# Side-chain replacements in an antibody Fv modeled against an alphaproteobacterial toxin

The starting design was an antibody Fv that sat across a toxin from Alphaproteobacteria, touching both helices and strands of this target.

Target sequence: MTRKIFLRPEAEVDLASVWEYTVETWSRAQAERYLHDIGEVFLTLANFPELARLRPEFDPPVRIHTFRKHVIIYVFDDTTIEVIRVVHGRTNWAVYLATE

Starting design: VH: QVQLVQSGAEVKKPGASVKVSCKASGYTFKVFAMHWVRQAPGQGLEWMGYIYPLLGTAKYAQNFQDRVTMTRDTSISTAYMELSRLRSDDTAVYYCARMAIEKDKPVGFAYWGQGTTVTVSS VL: DIVMSQSPSSLSASVGDRVTITCKSSQSIYSSFFGKNYLAWYQQKPGKSPKLLIYWASSLQSGVPDRFSGSGSGTDFTLTISSLQPEDFATYYCQQSYYPVTFGQGTKLEIK

The predicted pose of the binder on its target:
Amino acid sequence: MTRKIFLRPEAEVDLASVWEYTVETWSRAQAERYLHDIGEVFLTLANFPELARLRPEFDPPVRIHTFRKHVIIYVFDDTTIEVIRVVHGRTNWAVYLATE
Amino acid sequence: QVQLVQSGAEVKKPGASVKVSCKASGYTFKVFAMHWVRQAPGQGLEWMGYIYPLLGTAKYAQNFQDRVTMTRDTSISTAYMELSRLRSDDTAVYYCARMAIEKDKPVGFAYWGQGTTVTVSS
Amino acid sequence: DIVMSQSPSSLSASVGDRVTITCKSSQSIYSSFFGKNYLAWYQQKPGKSPKLLIYWASSLQSGVPDRFSGSGSGTDFTLTISSLQPEDFATYYCQQSYYPVTFGQGTKLEIK
């Protein structure tokens, strides 16, 4: 049984920001395609959650998958893939994971 | 301004299903999860789940997992909650709700529908 | 699921009183990852939808009077009303959104 996708509240906000930026910069049609593609990546990670290695240097440890302009930060268990963040790859996203 | 307008009150018999709608306006519907919360008479708030409209993905509270279906129609900015195999203890006010954002982080349910009373009686 | 326990379940007070309501979670709802407690407080009056008062344990929602304040971290949280007004008689709920969403059972604040 494929793991269910759970978006953390922060990831939900991240996706809303990606949508708004893409609409403003390119078009609504491109935003729909890009967000759909991100959703397909979530399904791929739900089936193959170990595609990205566990990153123990973060607390808590997370997995990090790059898709195009964005980095998907996630964890999983037997039933769920939990999407923590979807952040722009050119930002210093490691700072978001290091809380001190 | 964000506004959530729900469908009208329903009276149902045990064993039936009910489908409550929540029409959103004042924001980009498809990129914010729509949550459903119910409240039985004289009781507290009970979270039922959410749907993320753009992806169509839903997460349900464990108590409702086998009886609830959450759907949406993005063309009319409307979310739906359907509860099947109704029992008398499903009598409640059902709310849709959306999180607000502050400094790119979610803060809590700042936006609520007016509520839909569902009465289940024999 | 994370259980949220409120105390007291009801309380009577007079206009001008200082009121304290507590909420305890069955496990920590502080995210060291984001530096926030995923704790909100709501006010609800009969026949009305809940109204968000406090988010991230201590941040005041826009338009909420500053006599409302929140504090706490980890598992133990407090809502304080420093000087009760007639419009503050309502039921109050805490809520966590760490995973999944759960609400406290409520605290009914009644006029004495």

Binder residues carry the prefix H: (heavy chain) or L: (light chain), and target residues have none. Numbering runs sequentially along each chain, not by an antibody scheme.

CDR-H1 lay against the helical residues A16, W19 and E32. CDR-H2 stretched from the strand at F6 and L7 to L35, G39 and F42, while CDR-H3 covered P9, E10 and V13. CDR-L1 placed aromatic side chains against E10 and a patch around I84. All structures and binding outcomes described here are predictions from computed models of the complex, not measurements. Each design was compared with the best one up to that point, called the working design.

1. L:Y38->F caused a large predicted loss relative to the start. This CDR-L1 tyrosine had rested against E10 and hydrogen-bonded to it, and the phenylalanine variant could not be placed reliably on the target. Since only the hydroxyl was removed, its bond to the glutamate was probably important.

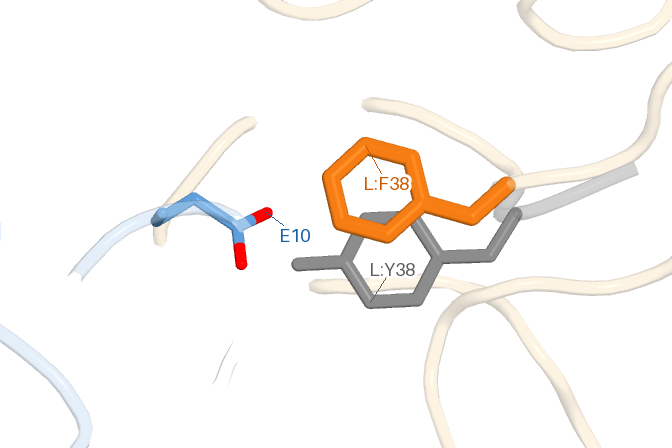
L:Y38->F is shown beside E10 with the variant laid onto the earlier pose, the old side chain in gray, the new one in orange and the target residue in blue. Only one of the repeated predictions is pictured each time, with dashes for its possible hydrogen bonds; the discussion ignores those that don't recur across predictions.

2. With H:V31->Y, predicted affinity fell sharply. The valine in CDR-H1 had fitted against A16 and W19, whereas the tyrosine design had no dependable pose. A large ring may not fit where a compact side chain lies so close to a helix.

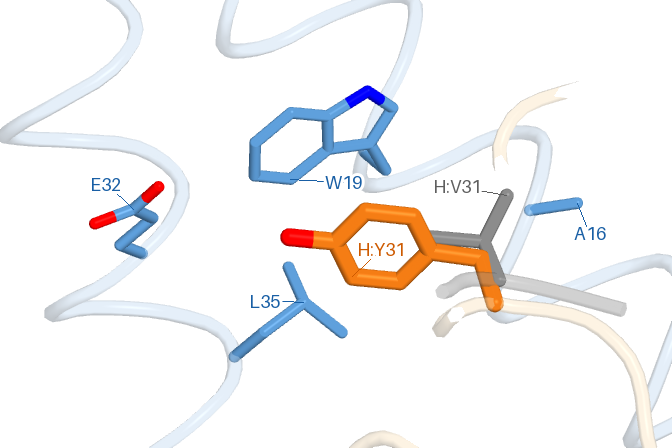
H:V31->Y is shown with A16, W19, E32 and L35.

3. H:I101->L ranked far worse. Isoleucine in CDR-H3 had touched V13, and the replacement left the binder's position uncertain. The two side chains share their size and hydrophobicity, which suggests that the position of the branch mattered.

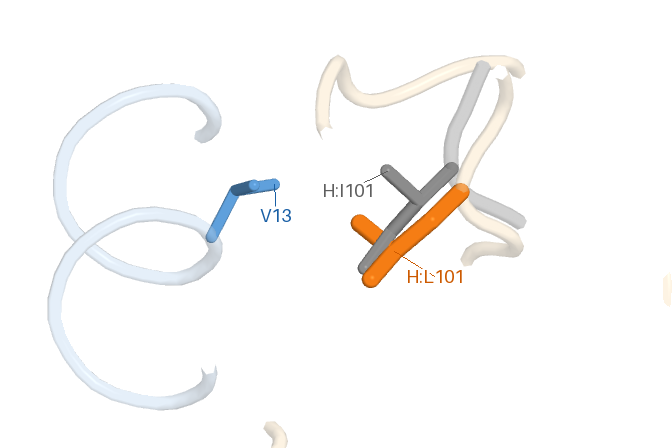
H:I101->L is shown next to V13.

4. H:L55->I/H:P106->L/L:Y99->S left predicted affinity about level and was not kept. H:I55 retained G39 but exchanged F42 for I5. H:L106 held the proline's contacts with P9 and V13 but lost E10, and L:S99 gave up the tyrosine's contact with F6. Elsewhere, hydrogen bonds formed from H:T28 to W19 and from H:T57 to the I5 backbone. Gains and losses may have canceled, though the individual effects could not be separated.

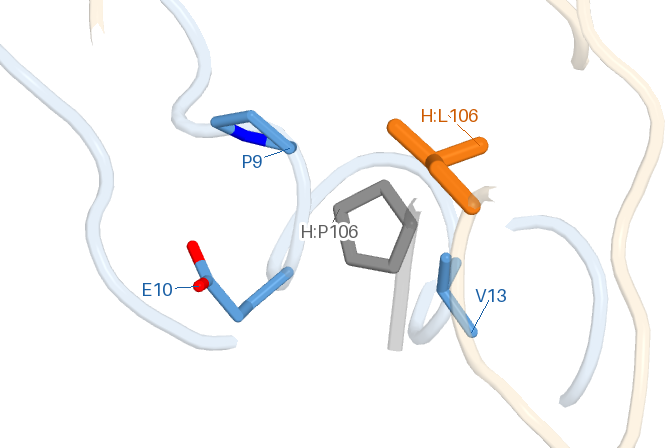
H:P106->L is shown with P9, E10 and V13.

5. H:L55->E/H:M99->R/L:S97->Y was predicted to bind much more weakly. Beforehand, H:L55 had lain against G39 and F42, H:M99 had only grazed E12, and L:S97 had made no consistent contact. No trustworthy pose emerged afterward. A carboxylate on a nonpolar patch is a plausible cost, but either of the other, bulkier replacements could also have been responsible.

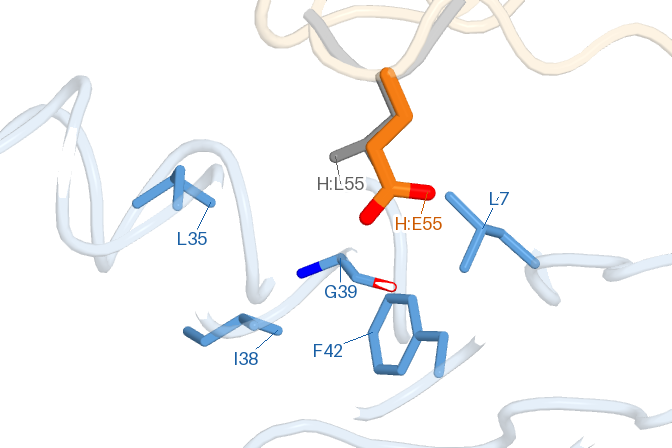
H:L55->E, laid onto the earlier pose, is shown among L7, L35, I38, G39 and F42.

6. L:Y38->N ranked worse. The short asparagine made no lasting target contact, so both the packing and the hydrogen bond at E10 disappeared. L:Y99 also moved from F6 to L7 and R8. This again pointed to the value of reaching E10 with a hydrogen-bond donor, although the contacts did not explain why asparagine cost less than phenylalanine.

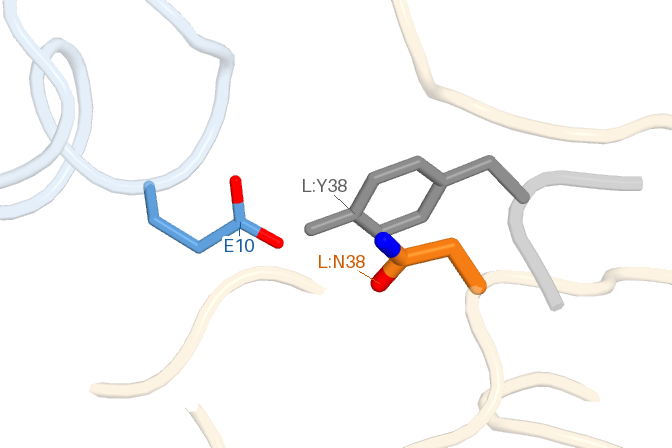
L:Y38->N is shown with E10.

7. H:K30->L/H:F32->V/L:Y38->K brought a large predicted loss. H:K30 had touched W19 and formed a salt bridge with E32, H:F32 had met A16, and L:Y38 had bonded to E10. The variant's placement was unresolved. Lysine could in principle pair with E10, but any such attraction apparently did not make up for disturbing these sites together.

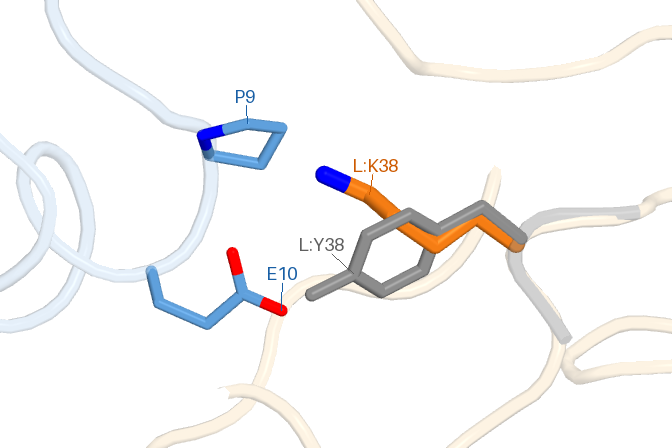
L:Y38->K, laid onto the earlier pose, is shown near P9 and E10.

8. Predicted affinity fell with H:P106->I. The CDR-H3 proline had nestled against P9, E10 and V13, and the isoleucine design gave no reliable pose. Leucine had been tolerated here alongside other replacements in design 4, so the difficulty may have been isoleucine's branching next to the backbone more than a strict need for proline.

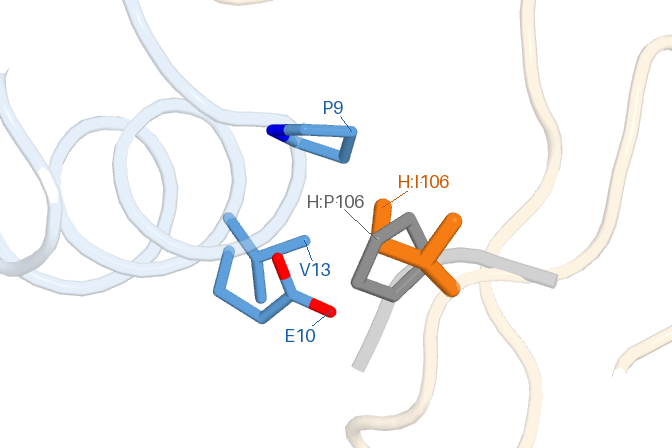
H:P106->I is shown with P9, E10 and V13.

9. H:L54->V was predicted to bind more weakly, leaving the start as the working design. Both leucine and valine at this CDR-H2 position touched L35, so contacts alone did not account for the loss. The shorter valine may have filled the space less well.

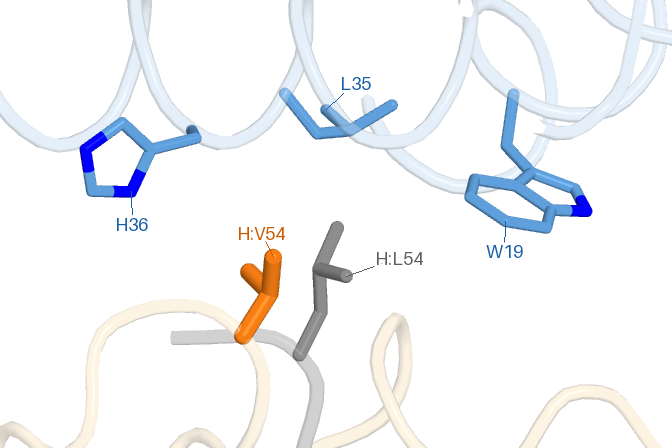
H:L54->V is shown with W19, L35 and H36.

10. H:T28->Y produced a large predicted gain and became the working design. Threonine in CDR-H1 had touched only W19, while tyrosine spanned W19 and E32. H:V31 left W19 for L15 and L35, and H:K30 lost both its W19 contact and its salt bridge to E32. Broader coverage by the ring, together with the neighboring repacking, seemed to outweigh that ion pair.

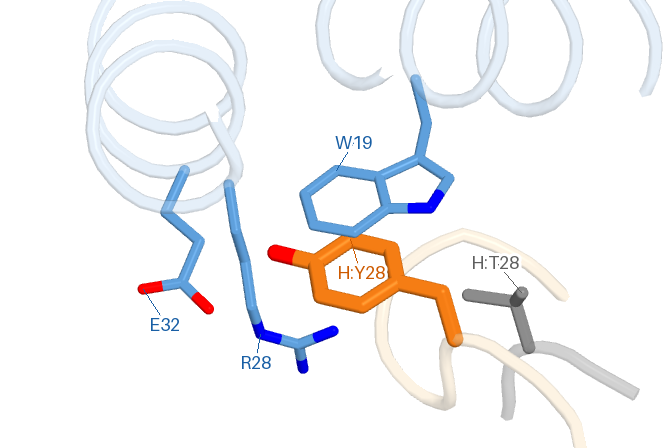
H:T28->Y is shown with the target's W19, R28 and E32.

11. H:Y28->L ranked far worse than the new working design. Leucine stayed on W19 but no longer reached E32, and H:V31 lost L35. The salt bridge from H:K30 returned without rescuing the design. Hydrophobic contact with W19 alone thus appeared insufficient to match tyrosine.

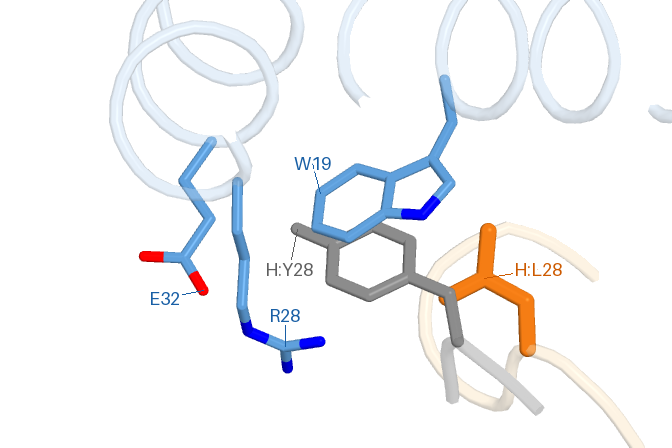
H:Y28->L is shown beside the target's W19, R28 and E32.

12. With H:L55->Q, predicted affinity fell steeply. In place of leucine's contacts with G39 and F42, glutamine lay against K4 and I5 and hydrogen-bonded to the backbone of R3 and I5. The whole binder shifted, and H:V31 lost L15 and A16. The new hydrogen bonds probably could not repay the nonpolar packing given up.

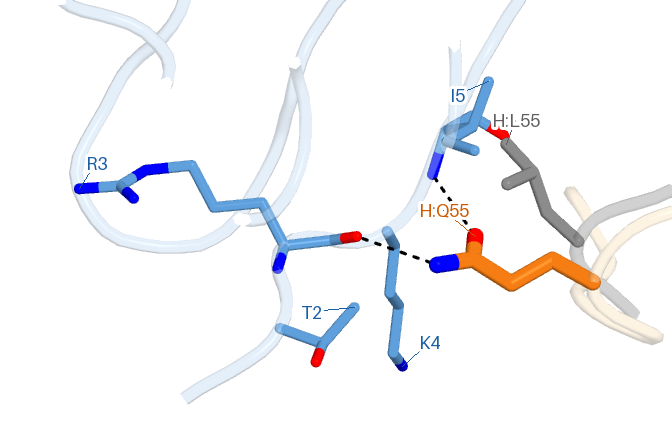
H:L55->Q is shown with T2, R3, K4 and I5, the old binder being laid onto the new pose.

13. H:Y28->F/H:Y52->F/H:L54->A ranked far worse. H:F28 lost E32 and only brushed W19, H:F52 kept L7 and L15 but lost E12, and H:A54 scarcely reached L35. Each replacement trimmed a contacting side chain, so the loss could not be assigned to any one of them.

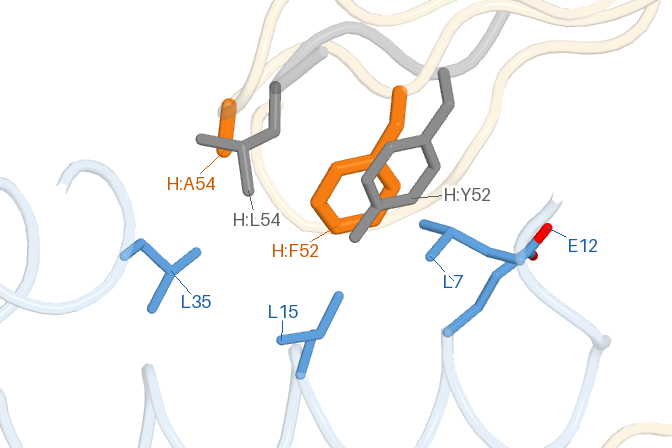
H:Y52->F/H:L54->A is shown with L7, E12, L15 and L35.

14. H:L55->I/H:D104->G/L:S32->R was predicted to bind more tightly, and all three replacements entered the working design. H:I55 kept G39 and traded F42 for I5 and L43. In CDR-H3, H:G104 gave up a hydrogen bond to S17 and just grazed V13, while nearby H:P106 picked up P9. In CDR-L1, the serine's contact with E100 gave way to glancing arginine contacts with D59 and P60. Better nonpolar packing, a freer loop or a positive charge near D59 might each have helped. None was tested alone, and H:L55->I had also been part of the neutral design 4.

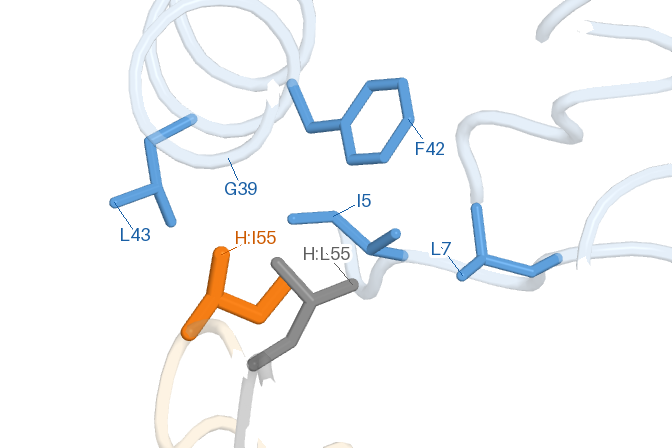
H:L55->I is shown among I5, L7, G39, F42 and L43.

15. H:Y52->F gave a predicted loss and was not kept. In the working design, this CDR-H2 tyrosine had run along I5, F6 and L7 and hydrogen-bonded to the L7 backbone. Phenylalanine lacked that bond and settled against L7, E12 and L15. The hydroxyl probably held the ring against the strand.

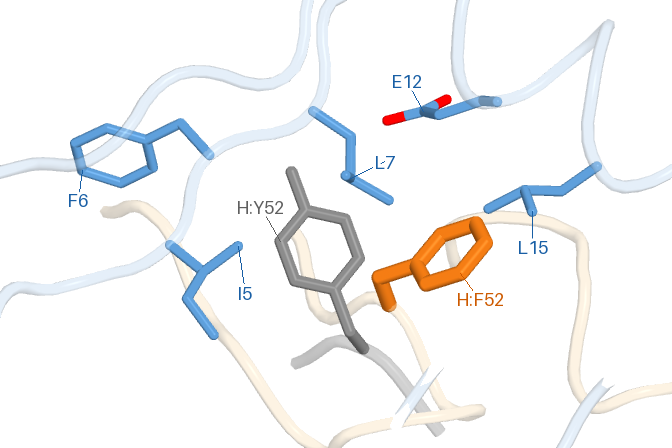
H:Y52->F is shown with I5, F6, L7, E12 and L15.

The best design overall was design 14, which carried H:T28->Y/H:L55->I/H:D104->G/L:S32->R. It ranked far better than the start, and its interface was modeled with confidence.

Final design: VH: QVQLVQSGAEVKKPGASVKVSCKASGYYFKVFAMHWVRQAPGQGLEWMGYIYPLIGTAKYAQNFQDRVTMTRDTSISTAYMELSRLRSDDTAVYYCARMAIEKGKPVGFAYWGQGTTVTVSS VL: DIVMSQSPSSLSASVGDRVTITCKSSQSIYSRFFGKNYLAWYQQKPGKSPKLLIYWASSLQSGVPDRFSGSGSGTDFTLTISSLQPEDFATYYCQQSYYPVTFGQGTKLEIK

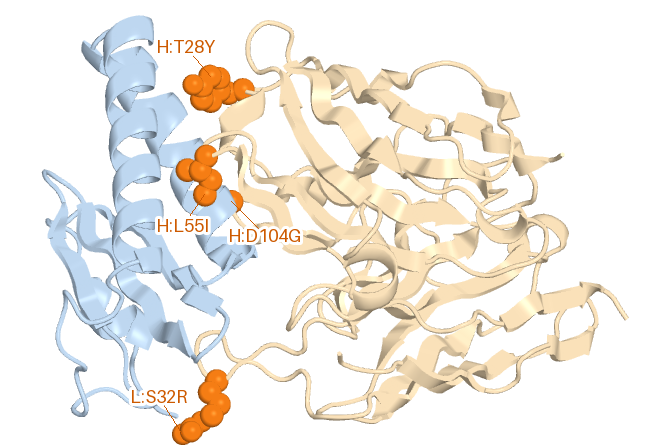
The whole final complex is shown with the target in pale blue, the binder in pale orange and the side chains that differ from the start as orange spheres.

Against this toxin, the predictions favored tyrosine at three positions: H:28 to cover W19, H:52 to hydrogen-bond to the L7 backbone, and L:38 to hydrogen-bond to E10. Between them, they favored closely fitted nonpolar side chains, with H:V31 at L15, A16 and L35, H:L54 at L35, isoleucine or leucine at H:55 near G39, and H:I101 and H:P106 around V13. L:F33 and L:F34 covered the patch around I84 in both the starting and final models, but were never varied. The predictions disfavored removing the hydroxyl at H:52 or L:38, putting a large ring at H:31, shortening H:54, or making H:55 polar. Even a change of branching at H:101 was costly, so the models appeared to reward the shape of a side chain as well as its chemical class.